# Editing an antibody Fv against a Cytophagales transposase

Target, a Cytophagales transposase or one domain of it: MFDGASFPKALDEQTFESWLENGRHSRIPFNFLLILWDDIEGEYEPVYVSEREEIHKYDRYTNTPGRQLLVAAYDLYSESRLV

Starting Fv: VH: EVQLVQSGPELKKPGASVKVSCKASGYTAVTYRMNWVRQAPGQGLEWMGWIDIFTGEPTYADDFKGRFVFSLDTSVSTAYLQISSLKAEDTAVYYCERRQLTDNWGQGTLVTVSS VL: DIQVTQSPSSLSASVGDRVTITCITSTDAKLGLNWYQQKPGKVPKLLISGVSTLEPGVPSRFSGSGSGTDFTLTISSLQPEDVATYYCLQRKKGRLTFGQGTKVEIK

A model of the two together, with the target as the first chain:
Amino acid sequence: MFDGASFPKALDEQTFESWLENGRHSRIPFNFLLILWDDIEGEYEPVYVSEREEIHKYDRYTNTPGRQLLVAAYDLYSESRLV
Amino acid sequence: EVQLVQSGPELKKPGASVKVSCKASGYTAVTYRMNWVRQAPGQGLEWMGWIDIFTGEPTYADDFKGRFVFSLDTSVSTAYLQISSLKAEDTAVYYCERRQLTDNWGQGTLVTVSS
Amino acid sequence: DIQVTQSPSSLSASVGDRVTITCITSTDAKLGLNWYQQKPGKVPKLLISGVSTLEPGVPSRFSGSGSGTDFTLTISSLQPEDVATYYCLQRKKGRLTFGQGTKVEIK
Repeated sequence: MFDGASFPKALDEQTFESWLENGRHSRIPFNFLLILWDDIEGEYEPVYVSEREEIHKYDRYTNTPGRQLLVAAYDLYSESRLV
Repeated sequence: EVQLVQSGPELKKPGASVKVSCKASGYTAVTYRMNWVRQAPGQGLEWMGWIDIFTGEPTYADDFKGRFVFSLDTSVSTAYLQISSLKAEDTAVYYCERRQLTDNWGQGTLVTVSS
Repeated sequence: DIQVTQSPSSLSASVGDRVTITCITSTDAKLGLNWYQQKPGKVPKLLISGVSTLEPGVPSRFSGSGSGTDFTLTISSLQPEDVATYYCLQRKKGRLTFGQGTKVEIK
């Protein structure tokens, strides 16, 4: 379940819903929506992946300056939060 | 892994049009932006803009608002750069680039415009 | 209007020399400053992201530093394989702005 206020910089629910729709209507059968924080741009950015194993590739950059921070990961269809 | 494979070199006359393709293959993770970068012979890198690969909405750098059009064909996972009314100064290598984990560049497409 | 200025435009140095390349941005880059290496006939390769973070596989003789609007790429001991053109890049407000490049040659 989405809770935009739980994000350090609040994420607008309308924006989150649009990202779910984009992923669900993709020709590529994505299964997960990742939400990254870009401290340079001051915004959240979506990334879509098909395999659960791909999620941890984004988590390994958490302590790397200038890289985007993985904030959350959702199952694209159930909306269950995995991270 | 994502691979970006671009179309082959083009030789054109002034006034013609060209369409460079950039096909994404091999993959399971996608950011929403594809960048285009130009490099004229012996010159530096110039960012041309990007296209949102989900909506198809382009964003152009100021110097590239006009004859340069970014588009998508999602049926073949391919982004396009179209240049109309070609001029000699359009002679350059054109790169597509997608940033994911690390940056990933296409191999470049040489467009040569000469009489 | 973001401007990114590199200096010098070119340099020639001996193997083993310490080389520094400077990048000046017109606006505060914070961590949005990257360095690229482009060898002749090759695609650009990201060396350093976030001002100072070495990319995997990049030799430790490369380092980045700076803050605000002033940034430096340093090669502590120049090697023959480092002959290339180096670019800084500022990322801000979705825009990518390259410096004009610095061509590094061996004497």

The site spanned a strand around Glu45 to Val49, a helix bearing Lys57, Tyr58 and Tyr61, an acidic patch at Asp38 and Glu41 flanking Ile40, and the Thr64 to Arg67 loop. Broadly, the heavy chain (HC) covered the strand and helix, and the light chain (LC) the patch and loop.

Residues marked HC or LC are the binder's, numbered sequentially along each chain; unmarked residues are the target's. The parent is the best design at each step. Every structure and binding effect here was computed, not measured.

## 1. LC G32F + K93N

The change was LC G32F + K93N, and the predicted hold was far looser. LC Gly32 had grazed Ile40, and the LC Lys93 backbone had hydrogen-bonded to Glu41. The mutant could not be placed reliably, and either edit might be responsible.

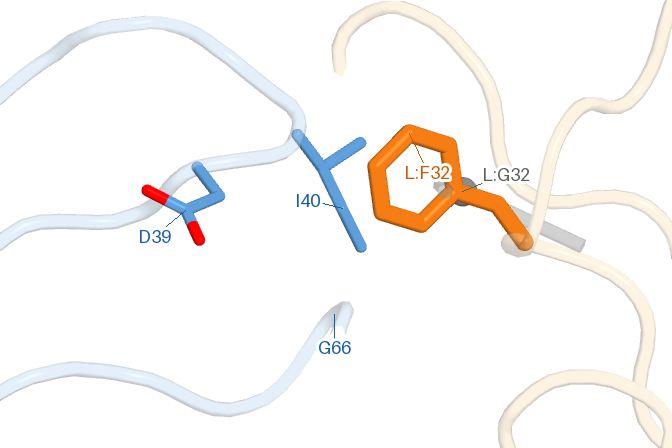
LC G32F near Asp39, Ile40 and Gly66, with the old side chain gray, the new one orange and target residues blue. These views use one predicted model apiece and draw its polar contacts as dashes; a bond that most other predictions lack is treated as absent in the text.

## 2. HC L101P

Predicted engagement persisted unchanged with HC L101P. In CDR-H3, leucine had lain against Lys57, Tyr58 and Tyr61, whereas proline kept only Tyr58. New hydrogen bonds, from HC Thr31 to Glu45 and HC Gln100 to Gln68, may have compensated.

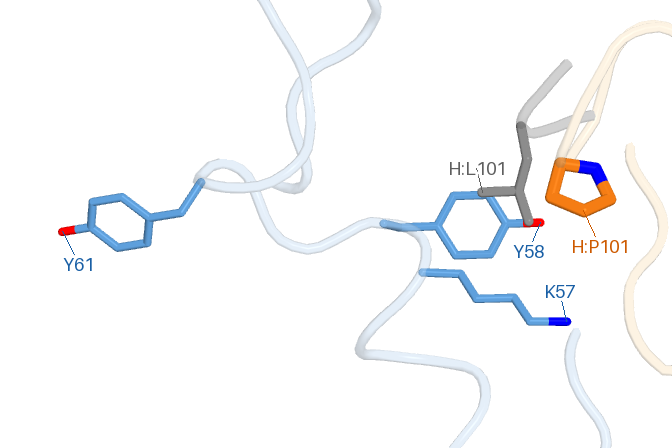
HC L101P beside Lys57, Tyr58 and Tyr61.

## 3. HC Y32F

Introducing HC Y32F left predicted binding steady. Both rings rested on Glu45 and Pro46, so the hydroxyl seemed dispensable. The backbone hydrogen bond between HC Thr28 and Ser50 disappeared without evident cost.

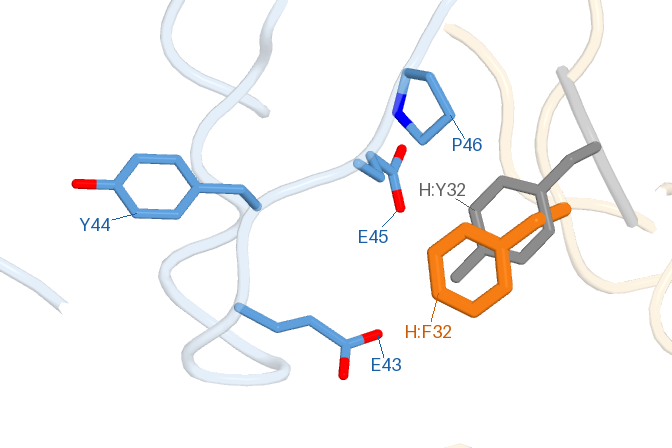
HC Y32F with Glu43, Tyr44, Glu45 and Pro46.

## 4. HC L101T + LC L31H

Under HC L101T + LC L31H, the modelled interaction was disfavoured. These leucines had covered the helix and the Pro65–Gly66 stretch, respectively. No dependable pose emerged, perhaps because two hydrophobic contacts turned polar together.

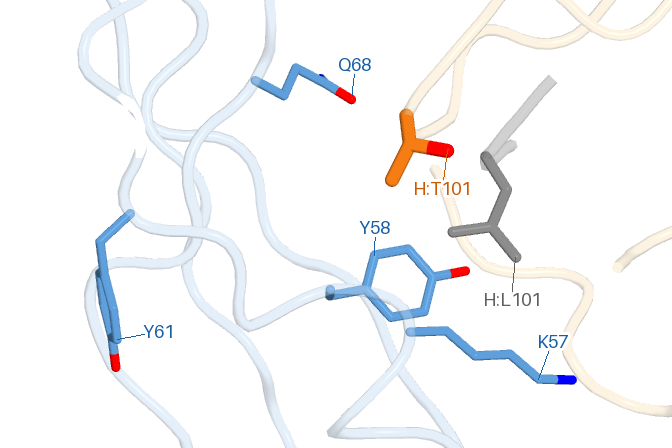
HC L101T near Lys57, Tyr58, Tyr61 and Gln68.

## 5. LC L31V

LC L31V was predicted to perform on par with the parent. Valine still reached Pro65 and Gly66, suggesting that a shorter hydrophobe sufficed. LC Ser49 gained a hydrogen bond to Arg67, while HC Leu101 lost Tyr61.

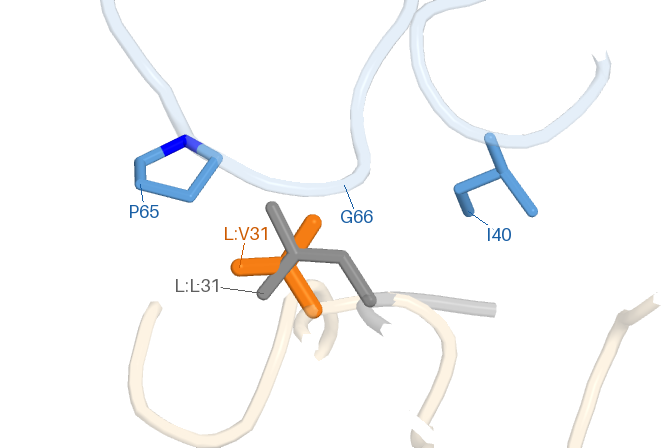
LC L31V with Ile40, Pro65 and Gly66.

## 6. HC Y27A + L101D + LC L31Y

With HC Y27A + L101D + LC L31Y, the computed hold was looser. HC Tyr27 had only brushed Ile28, but both packing leucines were replaced too. Aspartate would be costly to bury against the helix tyrosines, though the uncertain pose left the cause open.

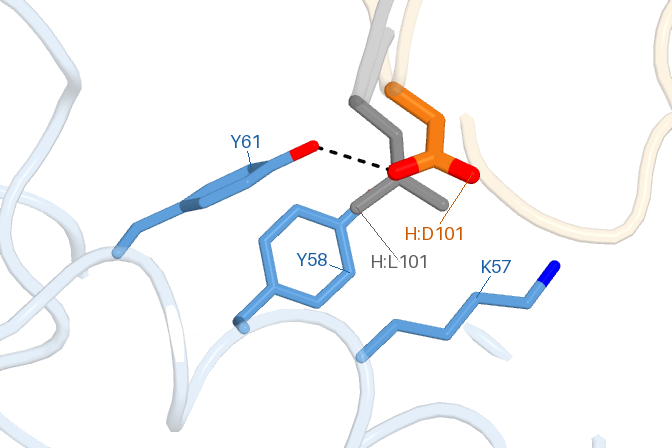
HC L101D beside Lys57, Tyr58 and Tyr61.

## 7. HC T28N

Engagement by HC T28N was predicted to stay the same. Asparagine gave up threonine's packing on Ser50 but kept the bond between the two backbones, so the side chain apparently mattered little.

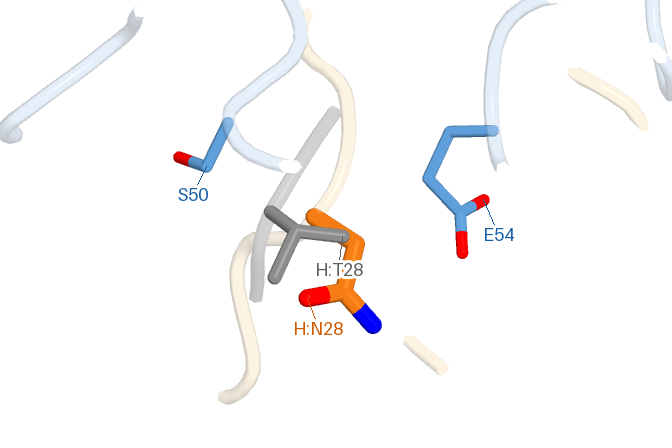
HC T28N near Ser50 and Glu54.

## 8. LC G32I

Introducing LC G32I gave looser predicted binding. Glycine had sat just against Ile40, and with isoleucine no convincing complex formed. This lone edit suggested that the CDR-L1 position either had little room or needed glycine's backbone freedom.

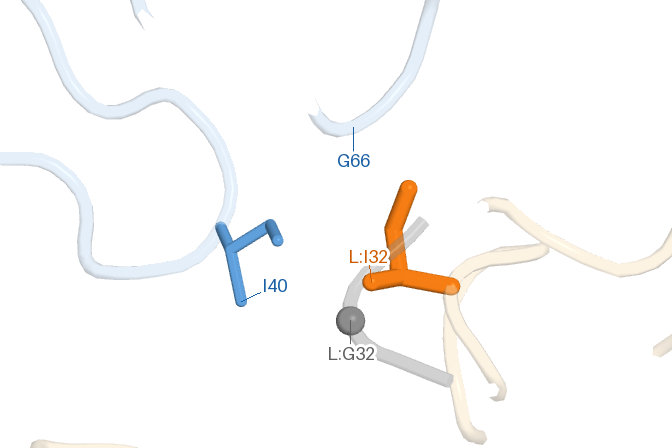
LC G32I with Ile40 and Gly66.

## 9. LC G32Q + T53S + G94T

Under LC G32Q + T53S + G94T, the predicted interaction was strongly disfavoured. In the parent these positions had grazed Ile40, packed against Thr64 and made a backbone hydrogen bond to Glu41, respectively. The mutant's placement was unreliable; losing LC Gly32 was a plausible but unseparated cause.

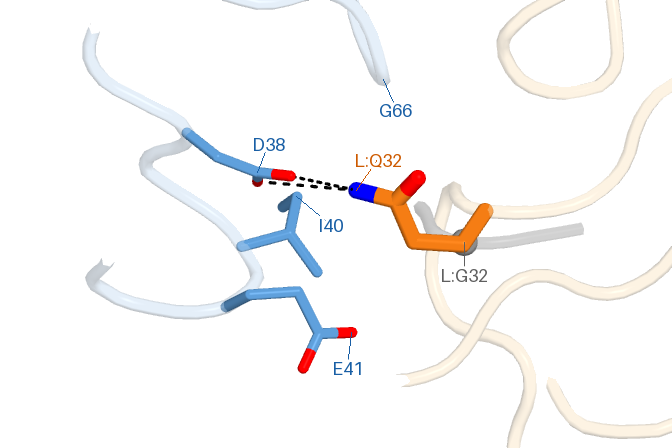
LC G32Q near Asp38, Ile40, Glu41 and Gly66.

## 10. LC S49L

LC S49L was predicted to outperform the parent, and replaced it. The framework serine had scarcely reached Pro65 and Arg67, whereas leucine settled against Gly66 and Arg67. It probably filled a gap over the loop, where arginine's aliphatic stem can offer a hydrophobic surface.

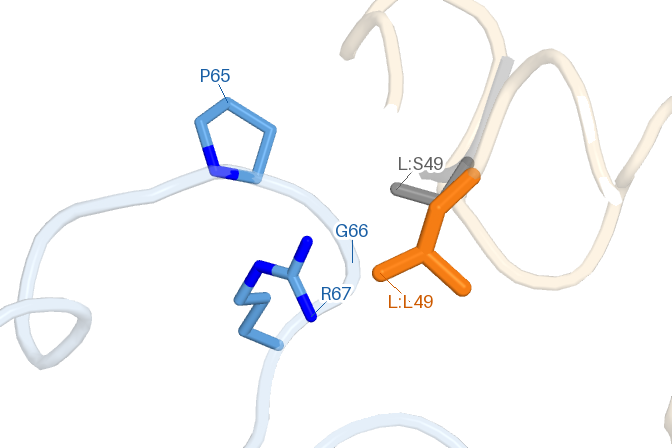
LC S49L beside Pro65, Gly66 and Arg67.

## 11. LC R91S + G94I

The change LC R91S + G94I loosened the predicted hold greatly. LC Arg91 had formed salt bridges with Asp38 and Glu41 while lying on Ile40, and the LC Gly94 backbone had bonded to Glu41. No trustworthy pose remained. Serine lacks arginine's charge and reach, although isoleucine might also have distorted CDR-L3.

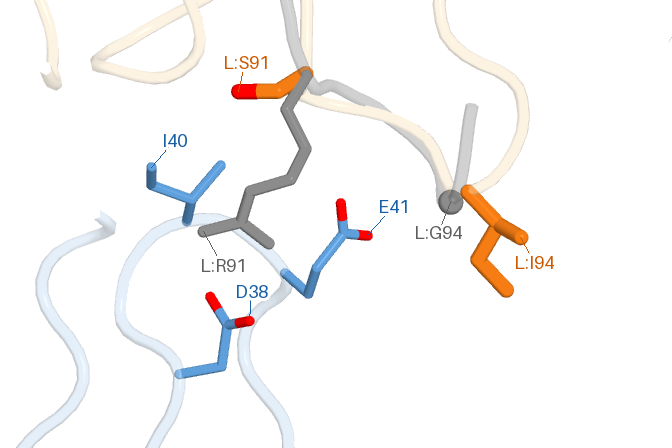
LC R91S + G94I with Asp38, Ile40 and Glu41.

## 12. HC T31G + Y32E + L101P

Predicted engagement waned with HC T31G + Y32E + L101P. Glycine skimmed Pro46 where threonine had held no lasting contact, and glutamate lost tyrosine's packing on Glu45. Proline kept only Tyr58, also surrendering a backbone hydrogen bond to Arg67. HC Gln100 again bonded to Gln68, evidently without offsetting the combined losses.

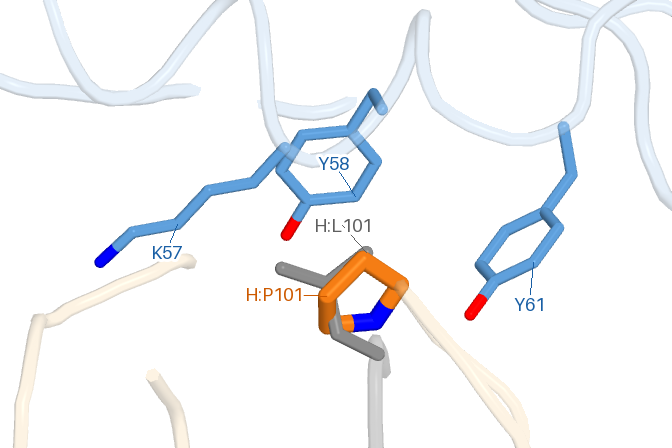
HC L101P with Lys57, Tyr58 and Tyr61.

## 13. LC L31R + G50L + K92R

Introducing LC L31R + G50L + K92R gave much looser predicted binding. LC Leu31 had rested on Pro65, LC Gly50 had skirted Pro65 and Gly66, and LC Lys92 had brushed Glu41. Added bulk and charge may have disturbed the fit to the loop, but the pose was too uncertain to tell.

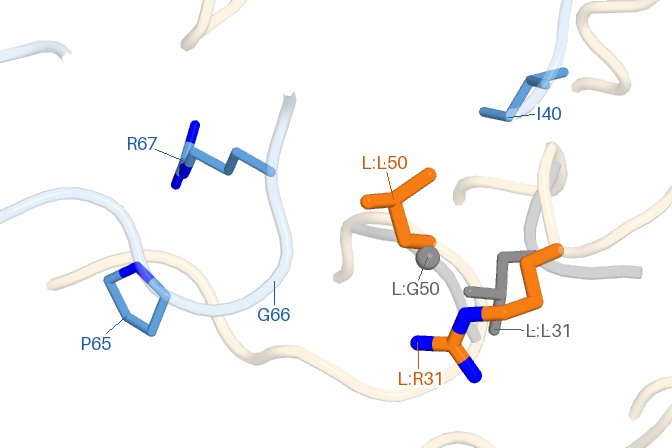
LC L31R + G50L near Ile40, Pro65, Gly66 and Arg67.

## 14. HC R33K + LC S52T

Under HC R33K + LC S52T, the modelled interaction was favoured, and this became the parent. Lysine traded arginine's Glu43 salt bridge for a glancing contact with Glu45, and threonine newly grazed Pro65. Elsewhere, HC Ala29 met Val49 and HC Phe54 met Phe30, while HC Tyr27 left Ile28. The gain may have come from this repacking, since the edited residues' own contacts hardly explained it.

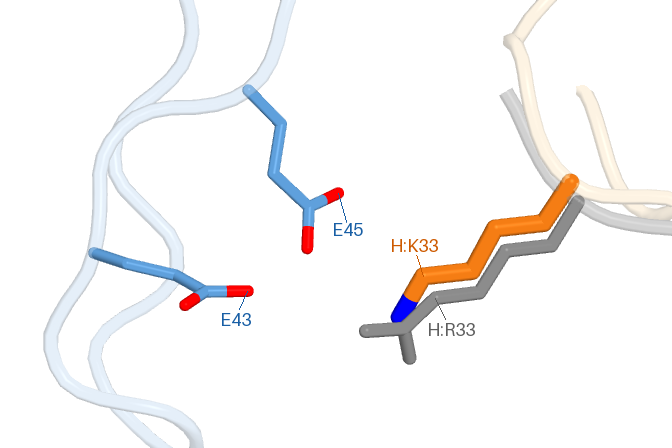
HC R33K with Glu43 and Glu45.

## 15. HC Y32N + LC L49M + R91Q

HC Y32N + LC L49M + R91Q was predicted to perform worse than the parent. Asparagine lost Glu45 and Pro46, and methionine left Gly66 and Arg67 for Ile40. Glutamine kept Ile40 and hydrogen-bonded to Glu41, but could form neither salt bridge. Backbone bonds to Ser50 and Arg67 also went, so blame could not be apportioned.

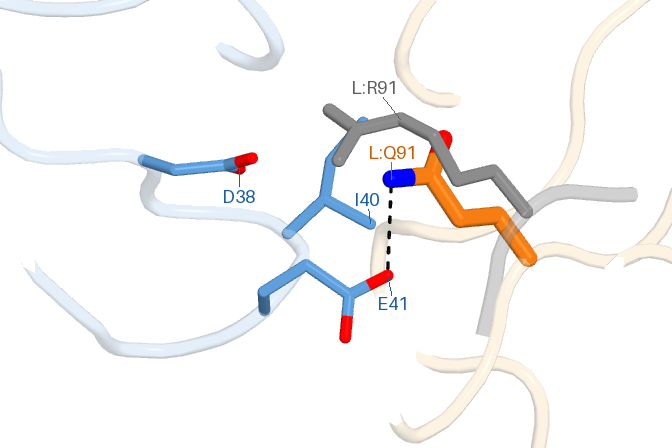
LC R91Q beside Asp38, Ile40 and Glu41.

## 16. HC Y32E + D52N + Q100E

With HC Y32E + D52N + Q100E, the computed hold was tighter, and the mutant became the parent. HC Glu32 kept Pro46 but not Glu45, position 52 still made no lasting contact, and position 100 still only brushed Tyr58. HC Tyr27 regained Ile28 and HC Thr31 reached Val47, while contacts with Val49 and Ser50 were lost.

These exchanges offered no clear explanation. Y32E had also appeared in mutant 12, so its value may depend on its companions.

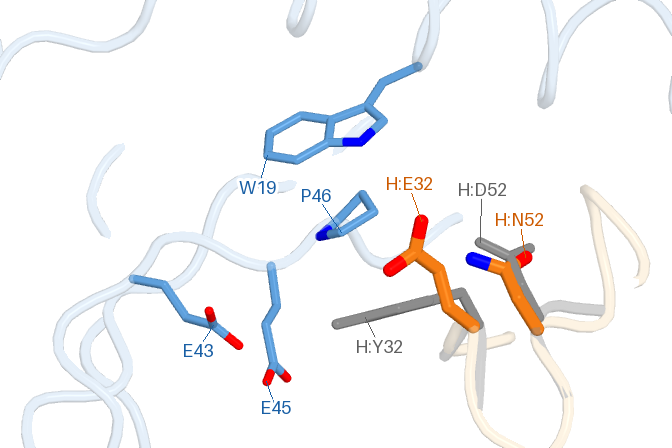
HC Y32E + D52N near Trp19, Glu43, Glu45 and Pro46.

## 17. HC E32Y + LC L49S + T52S

Predicted engagement fell sharply with the reversions HC E32Y + LC L49S + T52S. Tyrosine recovered Glu45 and hydrogen-bonded to Glu43, but LC Ser49 barely reached Arg67 and LC Ser52 let go of Pro65. HC Phe54 also lost Phe30, and LC Leu31 lost Ile40. Given mutant 10, removing the leucine probably contributed.

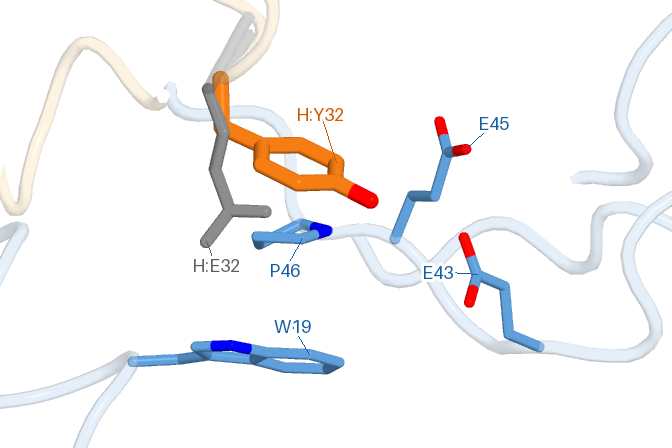
HC E32Y with Trp19, Glu43, Glu45 and Pro46.

## 18. LC G32W

Introducing LC G32W gave far looser predicted binding. Where glycine had grazed Ile40, tryptophan spread across Asp38, Ile40, Gly66, Arg67 and Gln68. However, LC Leu31 lost Ile40, LC Leu49 lost Gly66, and LC Thr53 lost its hydrogen bond to the Pro65 backbone. The indole seemed to wedge its neighbours away, consistent with a tight space.

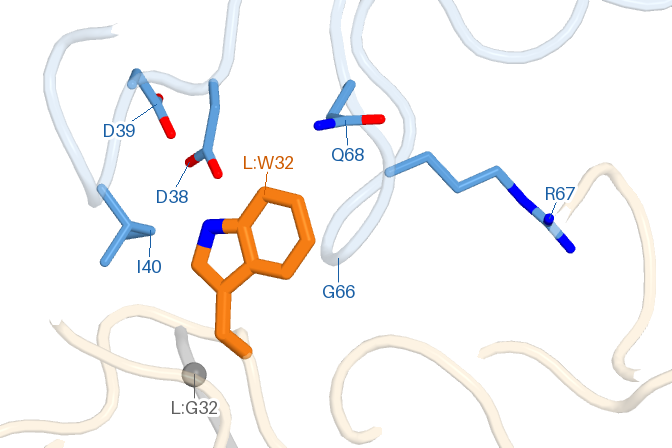
LC G32W among Asp38, Ile40, Gly66, Arg67 and Gln68.

## The final design and what the target wants

Mutant 16 was the best overall, carrying HC Y32E + R33K + D52N + Q100E and LC S49L + S52T. Its interface was modelled with confidence, and its predicted binding was far stronger than the start's.

Final Fv: VH: EVQLVQSGPELKKPGASVKVSCKASGYTAVTEKMNWVRQAPGQGLEWMGWINIFTGEPTYADDFKGRFVFSLDTSVSTAYLQISSLKAEDTAVYYCERRELTDNWGQGTLVTVSS VL: DIQVTQSPSSLSASVGDRVTITCITSTDAKLGLNWYQQKPGKVPKLLILGVTTLEPGVPSRFSGSGSGTDFTLTISSLQPEDVATYYCLQRKKGRLTFGQGTKVEIK

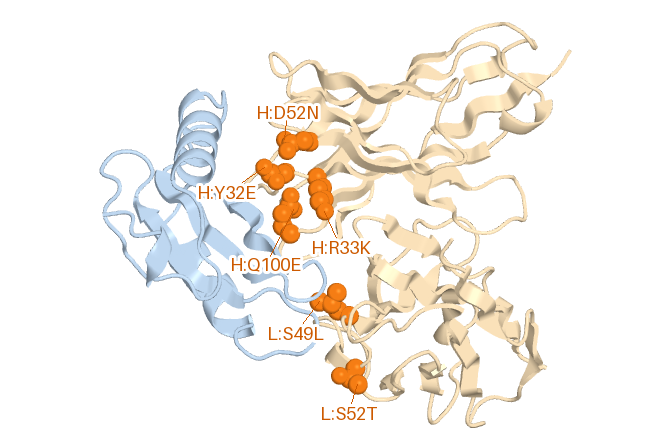
The final complex, with the target pale blue, the binder pale orange and side chains differing from the start as orange spheres.

On the light chain, the predictions favoured leucine at LC 49 over Gly66 and Arg67, the only gain traced to a single edit, and an aliphatic residue at LC 31 against Pro65. They also favoured keeping complementary charges: LC Arg91 against Asp38 and Glu41, and LC Glu55 against Arg67, though the latter was never varied.

On the heavy chain, the favoured model had a nonpolar residue at HC 101 against the helix, with proline tolerated alone. HC Val30 and HC Phe54, both untested, covered Phe30 and engaged Tyr48, while HC Lys33 formed a salt bridge with Glu45. HC Arg99 remained near Arg67, a possible repulsion.

The predictions argued most clearly against replacing LC Gly32. Polar residues at HC 101 or LC 31, loss of LC Arg91, and side chains at LC Gly94 also looked risky, although these were tested only alongside other edits.